A tryptophan on one of the target's strands lies beside a helical stretch rich in nonpolar side chains, and together they form much of this binding site. The target is a muconolactone isomerase domain-containing protein, and the binder is a 94-residue minibinder that meets it with two helices. All structures and outcomes here come from computation, not from laboratory measurement.

Target sequence: MNFTLPLLMTLLPAAVIAQSQSGATSGMTNPPVPKTTEVLVIETPKQGVTFQQIIAVMPDEVRATAQLYLDGKIRQWYSRGDGRGVVFIIDATSEDEAKAIVESLPLSKQQLLDHQYVALGPFMPLRMLIGPAAQR

Starting binder: EEEEELLEELEEIIEELQEFFIFFMFELYERLGVFLKPYKKAIKELIDDKEEGKEEYEEIIDIVFEVFEEILEKLMEIYEEELEEIEEMEEELQ

Predicted complex (target, then binder):
Amino acid sequence: MNFTLPLLMTLLPAAVIAQSQSGATSGMTNPPVPKTTEVLVIETPKQGVTFQQIIAVMPDEVRATAQLYLDGKIRQWYSRGDGRGVVFIIDATSEDEAKAIVESLPLSKQQLLDHQYVALGPFMPLRMLIGPAAQR
Amino acid sequence: EEEEELLEELEEIIEELQEFFIFFMFELYERLGVFLKPYKKAIKELIDDKEEGKEEYEEIIDIVFEVFEEILEKLMEIYEEELEEIEEMEEELQ
């Protein structure tokens, strides 16, 4: 009585599928590297920072910010729509350059803010947005 | 026990007051950038002609900051009045 033989024939396809996908990322191994032409900086008050702590520094902060803006190092800034901080657009070609500019500001020197940096550049080639056509 | 619930509610209101005034301060800060935008272009043109644009640039910045500092003082006064009212309510419950 051989009732076990038919069940073994249904488990083989999984290994074949795994091998056929090995090339899915090969078209992405050498994408064009976008040039950094500006840096997005997201600033959020640290947990537990009070209004009194921030407003005490704000006169110095706005003077330094306005100077950097009029000098062209800060291209724009925005209040976050969620009320949790500020966003800068920095004229910089690397995150380290933007970090040197922004973290020299008084609020950052007082260690009142957390920072997130996102390097930005020209829109990447359409080929990268569509993804690799590895399985055409 | 009802008094402890009221005290917890007042502490939450204080936290909301903090967040609300921080939000207003960042909105005011953003509007400074909008206000400076037309001056950035004009000042850059003056500086490219050399020397004379720098003094006008500094004068405009000083005027803007005097106004901004007066607004910050008023904002702090309003915040302190609101906070004092809440803290008086907390003291009455303790």
């Amino acid at each position: 009585m051989n009732f076990t033989l038919p069940l073994l024939m249904t488990l083989l396809p999984a290994a074949v599928i795994a091998q056929s996908q090995s090339g899915a990322t090969s078209g992405m191994t050498n994408p064009p590297v976008p040039k950094t032409t500006e840096v997005l900086v997201i600033e959020t008050p640290k947990q537990g920072v009070t209004f009194q702590q921030i407003i005490a520094v704000m006169p110095d902060e706005v003077r330094a910010t306005a100077q950097l803006y009029l000098d062209g190092k800060i291209r724009q800034w925005y209040s976050r729509g969620d009320g949790r901080g500020v966003v800068f657009i920095i004229d910089a070609t690397s995150e380290d350059e933007a970090k040197a500019i922004v973290e020299s500001l008084p609020l950052s020197k007082q260690q009142l803010l957390d920072h997130q940096y996102v390097a930005l550049g020209p829109f990447m080639p359409l080929r990268m947005l569509i993804g690799p056509a590895a399985q055409r | 026990e009802e008094e402890e619930e009221l005290l917890e509610e007042l502490e939450e209101i204080i936290e909301e007051l903090q967040e609300f005034f921080i939000f207003f301060m960042f909105e005011l800060y953003e509007r400074l950038g909008v206000f400076l935008k037309p001056y950035k272009k004009a000042i850059k043109e003056l500086i490219d002609d050399k020397e004379e644009g720098k003094e006008e640039y500094e004068e405009i910045i000083d005027i803007v900051f005097e106004v901004f500092e007066e607004i910050l003082e008023k904002l702090m006064e309003i915040y302190e009045e609101e906070l004092e009212e809440i803290e008086e309510m907390e003291e009455e419950l303790q």

Each candidate carries substitutions in the binder and is compared with the parent, the best design up to that point.

## Candidate 1: L36N

Q: Would you keep L36N or drop it?

A: Drop it; predicted binding suffers badly. The first-helix leucine rests against target A66 and Y69, and with asparagine the binder finds no reliable pose. A polar amide probably suits this nonpolar patch poorly.

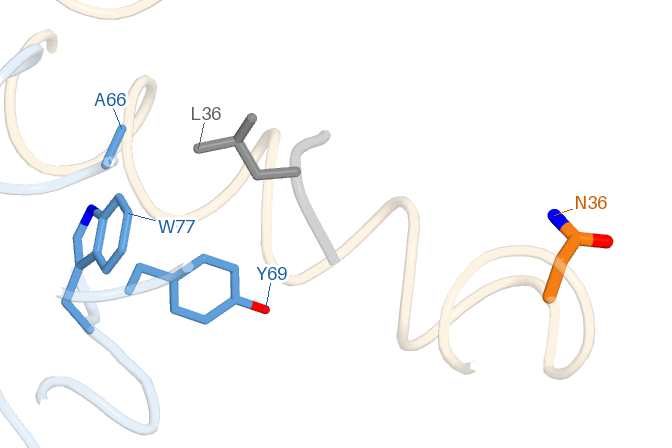
L36N overlaid on the parent's pose near target A66, Y69 and W77, with the old side chain gray, the new one orange and target residues blue. In every panel, a dashed line is a polar contact in that particular model; a bond that most other predictions lack is treated as absent in the text.

## Candidate 2: F68I

Q: Is the F68I version predicted to be a better binder than the parent?

A: No, it is a poorer one. Both side chains reach target V62 from the second helix. Binder M25 gains target I55 while binder M76 loses target F51, so the smaller isoleucine may shift the packing nearby.

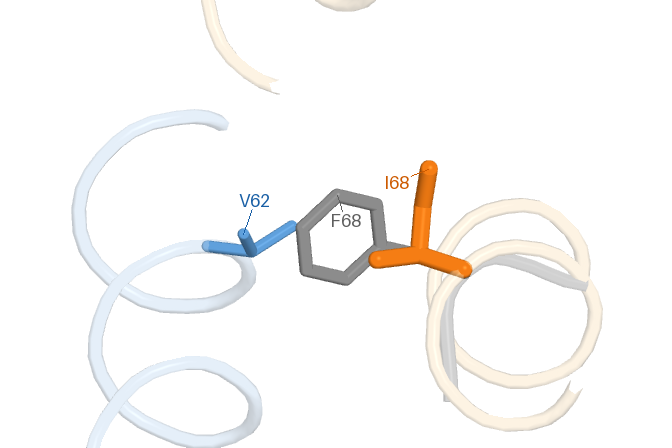
F68I beside target V62, with the parent overlaid on the new pose.

## Candidate 3: I22T

Q: Does I22T retain less predicted affinity than the parent?

A: No, it holds more, and becomes the parent. The first-helix isoleucine lies against target F51 and I54, which threonine only grazes. Binder M25 now reaches target I55 and binder F26 reaches target I54, suggesting that the smaller residue lets its neighbors settle in.

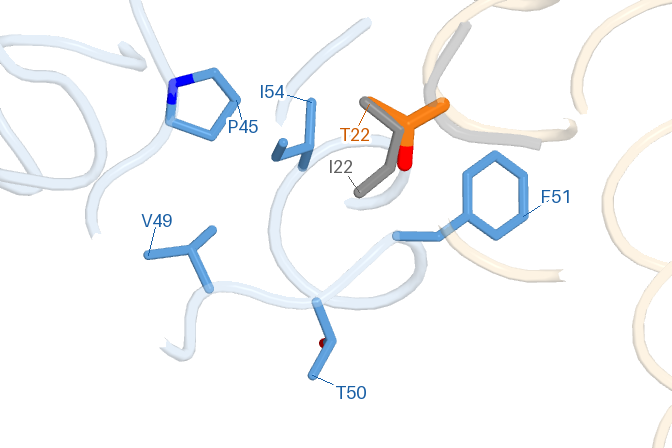
I22T near target P45, V49, T50, F51 and I54.

## Candidate 4: G33N

Q: Which is predicted to bind more tightly, G33N or the parent?

A: The parent, by far. The first-helix glycine just brushes target Y69 and W77, and asparagine leaves the binder without a dependable pose. An amide may be hard to accommodate beside these rings.

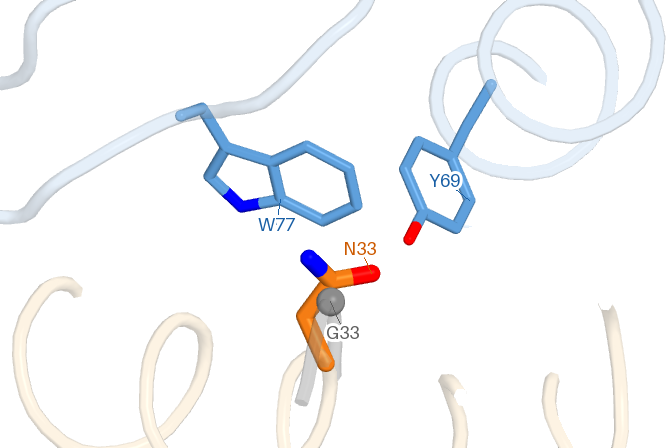
G33N overlaid on the parent's pose near target Y69 and W77.

## Candidate 5: F21L, F26Q, Y29W

Q: Would F21L, F26Q and Y29W together disrupt binding?

A: Yes, severely in the prediction, with no convincing pose left. In the parent, F21 touches target F51, and F26 covers target P45, I54, G85 and V86. Binder Y29 nestles among target M58, V62, W77, V86 and F88, hydrogen bonding to target E61, T65 and the W77 backbone. Changing these rings puts both packing and hydrogen bonds at risk, though no single substitution can be blamed.

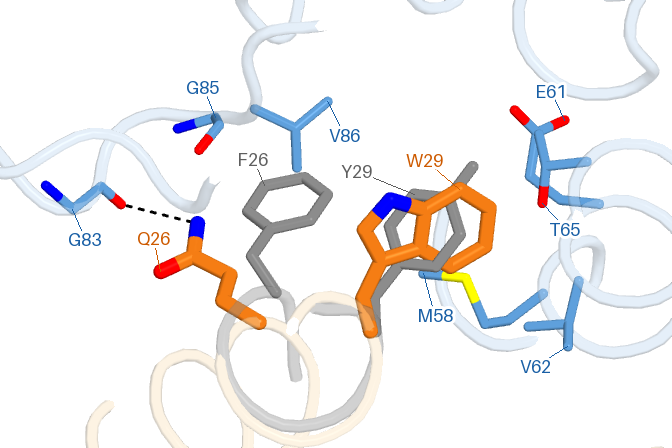
Y29W and F26Q near target M58, E61, V62, T65 and V86.

## Candidate 6: F21W, E27R, L36K

Q: Would you keep the combination of F21W, E27R and L36K?

A: Drop it; predicted binding falls sharply and the pose becomes uncertain. It enlarges the ring against target F51, reverses the charge of a residue hydrogen bonded to target S79, and puts a charge by target A66 and Y69. Any of these could contribute.

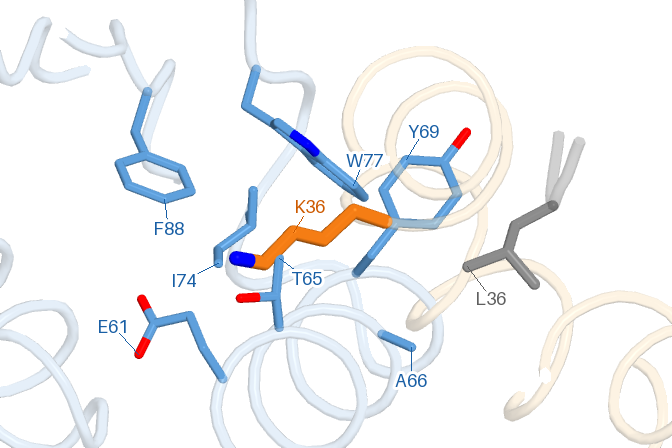
L36K overlaid on the parent's pose near target A66, Y69 and W77.

## Candidate 7: I43W

Q: Does I43W make a better binder in the model?

A: No, a poorer one. Tryptophan leans on target L70, which the first-helix isoleucine only skims, but binder Y29 loses target F88. Added bulk here may unsettle the central packing.

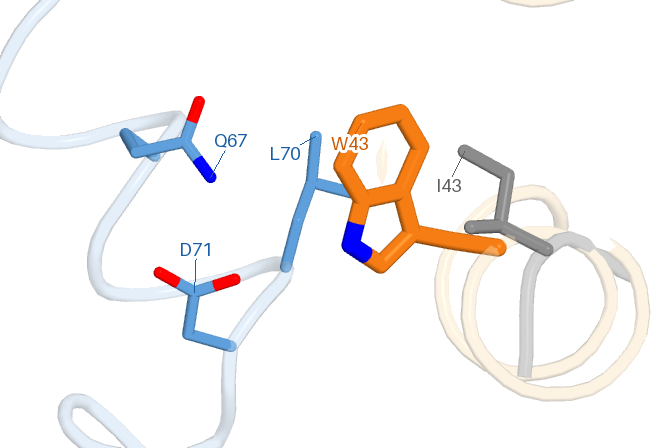
I43W near target Q67, L70 and D71.

## Candidate 8: F21A, E30A, L32V

Q: With F21A, E30A and L32V, does the binder retain less predicted affinity?

A: Yes, it retains less. The shorter side chains keep their target partners: F51 for A21, Y78 and S79 for A30, and V62 and W77 for V32. However, the hydrogen bonds from binder E30 to the target S79 backbone and from binder Y29 to target W77 disappear. A looser hold on the strand is plausible, but the substitutions' effects cannot be separated.

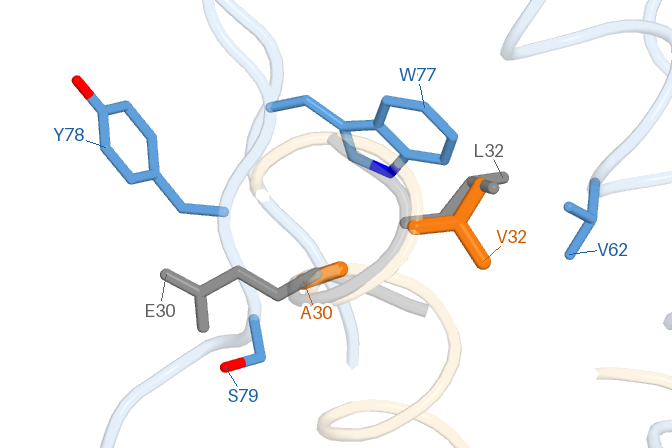
E30A and L32V near target V62, W77, Y78 and S79.

## Candidate 9: F21G

Q: Compare F21G with the parent: which has the tighter computed binding?

A: The parent, by a wide margin; the candidate has no trustworthy pose. Glycine removes the ring that meets target F51 and may also weaken the first helix.

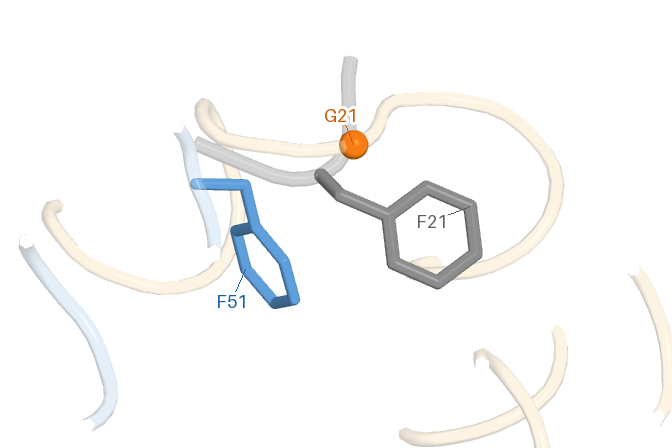
F21G beside target F51.

## Candidate 10: F65Y

Q: Would F65Y disrupt binding?

A: No, it enhances predicted binding and is carried forward. The second-helix ring moves from target V62, R63 and A66 to target P59 and R63, where its hydroxyl may suit the more polar surroundings. Binder Y57 gains hydrogen bonds to target D71 and the Q67 backbone. These may offset the loss of binder Y29's hydrogen bond to target E61 and binder E69's salt bridge to target R63.

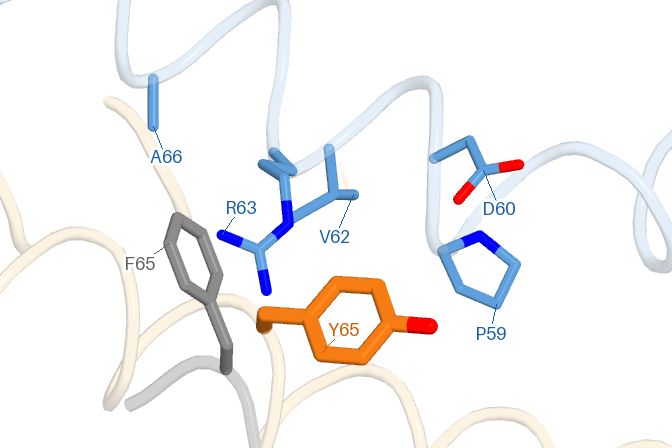
F65Y near target P59, D60, V62, R63 and A66.

## Candidate 11: F21A

Q: Would you keep F21A on its own?

A: Drop it; predicted binding suffers greatly. Alanine still touches target F51, but a methyl group offers much less surface than a ring, and binder I43 loses target L70. The contacts do not explain why the loss exceeds that of candidate 8, which includes F21A on an earlier parent.

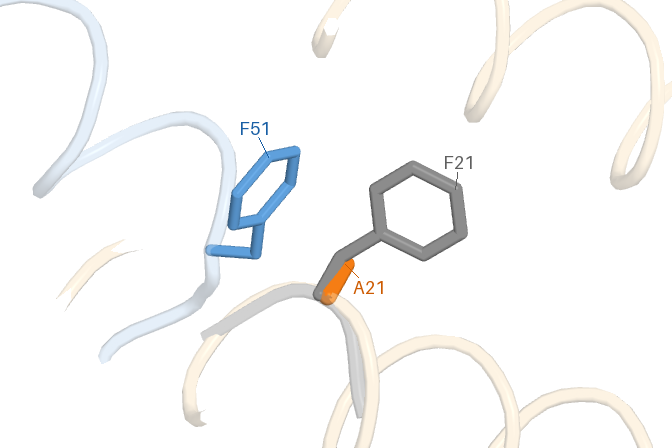
F21A beside target F51.

## Candidate 12: Y79N

Q: Is Y79N expected to be a better binder than the parent?

A: No, a far poorer one, with no reliable pose. The second-helix tyrosine lies against target F51 and Q52, and a short amide probably cannot replace its broad face.

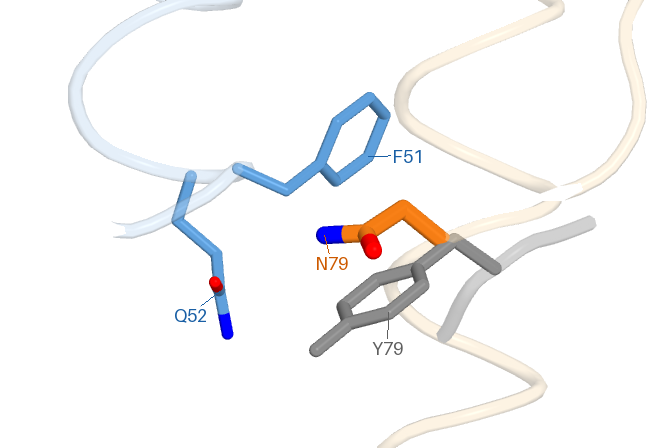
Y79N overlaid on the parent's pose near target F51 and Q52.

## Candidate 13: G33A

Q: Does G33A retain less computed affinity?

A: Yes, much less, and its pose is uncertain. Alanine usually favors helices, so the trouble may be local: even a methyl could disturb the approach to target Y69 and W77 that glycine allows.

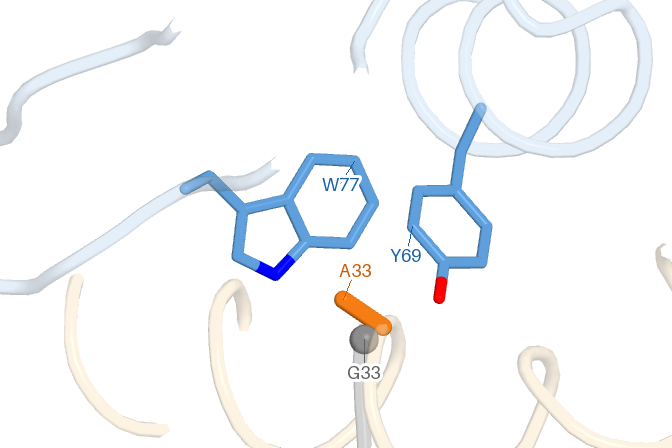
G33A near target Y69 and W77.

## Candidate 14: M25L

Q: Which binds more tightly in the model, M25L or the parent?

A: The parent does. Both first-helix side chains contact target F51, I54, I55 and M58. Binder Y29 regains its hydrogen bond to target E61, while binder E69 loses target P59. The contacts give no clear cause, though flexible methionine may fit better than branched leucine.

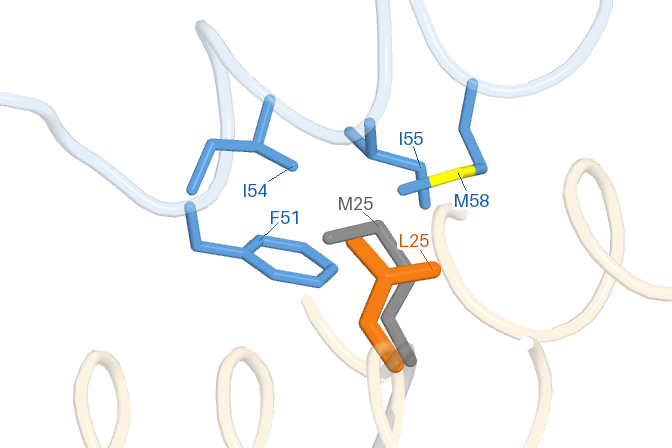
M25L near target F51, I54, I55 and M58, with the parent overlaid on the new pose.

## Candidate 15: L36F

Q: Would L36F disrupt binding?

A: Yes, predicted binding is heavily disrupted, and no convincing pose remains. Phenylalanine is nonpolar like leucine, yet fares badly, as asparagine does. The spot by target A66 and Y69 seems to select for shape too.

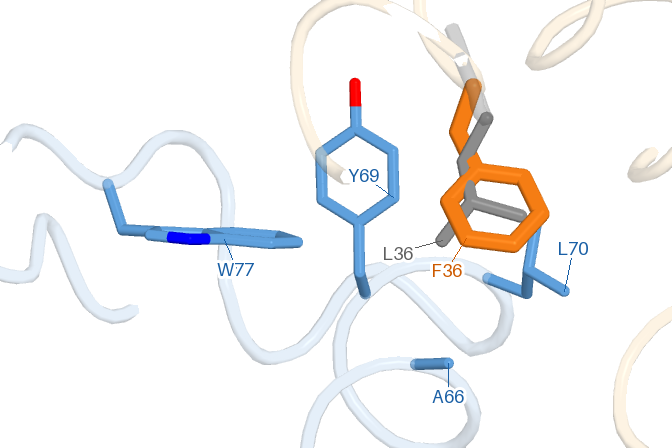
L36F near target A66, Y69, L70 and W77.

## Candidate 16: G33M

Q: Would you keep G33M or drop it?

A: Drop it; predicted binding suffers, though less than with alanine or asparagine. Methionine reaches target Y69, Q76 and W77, so size alone cannot explain this position. Its flexible chain may win contacts that partly repay the cost of replacing glycine.

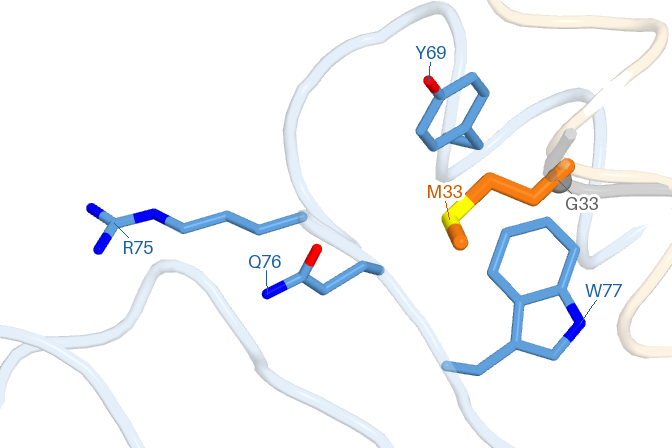
G33M near target Y69, R75, Q76 and W77.

## Candidate 17: F23K, I47G, Y57K

Q: Do F23K, I47G and Y57K together make a better binder?

A: Yes, in the prediction, and this candidate becomes the parent. K23 keeps the contact with target G83, while loop position 47 has no lasting target contact before or after. K57 gives up tyrosine's hydrogen bonds to target Q67 and D71, stays against target L70 and forms a salt bridge with D71. Binder E30 hydrogen bonds to target S79 as binder E27 lets go. The charge pairing may help, but no substitution is isolated.

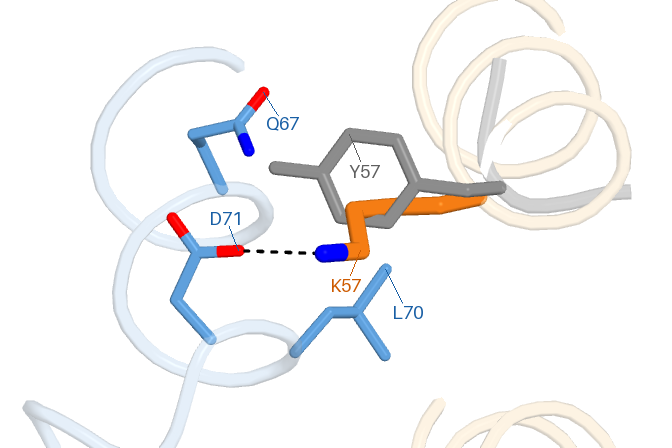
Y57K near target Q67, L70 and D71.

## Candidate 18: Q18S, E30A, E87D

Q: With Q18S, E30A and E87D, does the binder retain less predicted affinity?

A: Yes, it retains less. S18 trades contact with target T50 for a hydrogen bond to the target F51 backbone. A30 loses the hydrogen bond to target S79 but makes a backbone one to target W77, against which binder Y29 no longer packs. Position 87 makes no stable target contact either way. Weaker packing on the strand may matter, though the cause is unresolved.

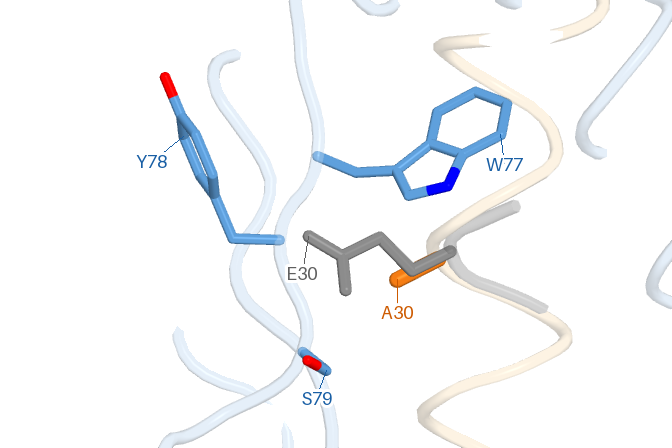
E30A near target W77, Y78 and S79.

## What the target wants

The best design is candidate 17, carrying I22T, F23K, I47G, Y57K and F65Y. It is predicted to bind far better than the start, with a confidently modelled interface.

Final binder: EEEEELLEELEEIIEELQEFFTKFMFELYERLGVFLKPYKKAIKELGDDKEEGKEEKEEIIDIVYEVFEEILEKLMEIYEEELEEIEEMEEELQ

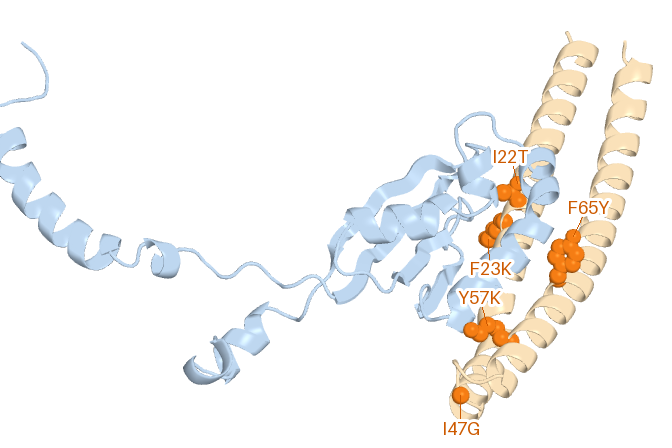
The final complex, with the target pale blue, the binder pale orange and side chains that differ from the start as orange spheres.

The predictions favor aromatic rings at binder positions 21 and 79 against target F51, methionine at 25 and phenylalanine at 68. Binder F26, Y29, L32 and L72 supply further central packing, and E30 hydrogen bonds to target S79, although none of these is tested alone. Beside target Y69, glycine at binder position 33 and leucine at 36 beat every replacement tried.

Polar groups are favored in particular places: threonine at binder position 22, tyrosine at 65 near target R63 and, as part of a combination, lysine at 57 opposite target D71. The predictions argue against stripping away the rings around target F51, adding a side chain at binder position 33, placing a polar or aromatic residue at 36, or enlarging 43 to tryptophan.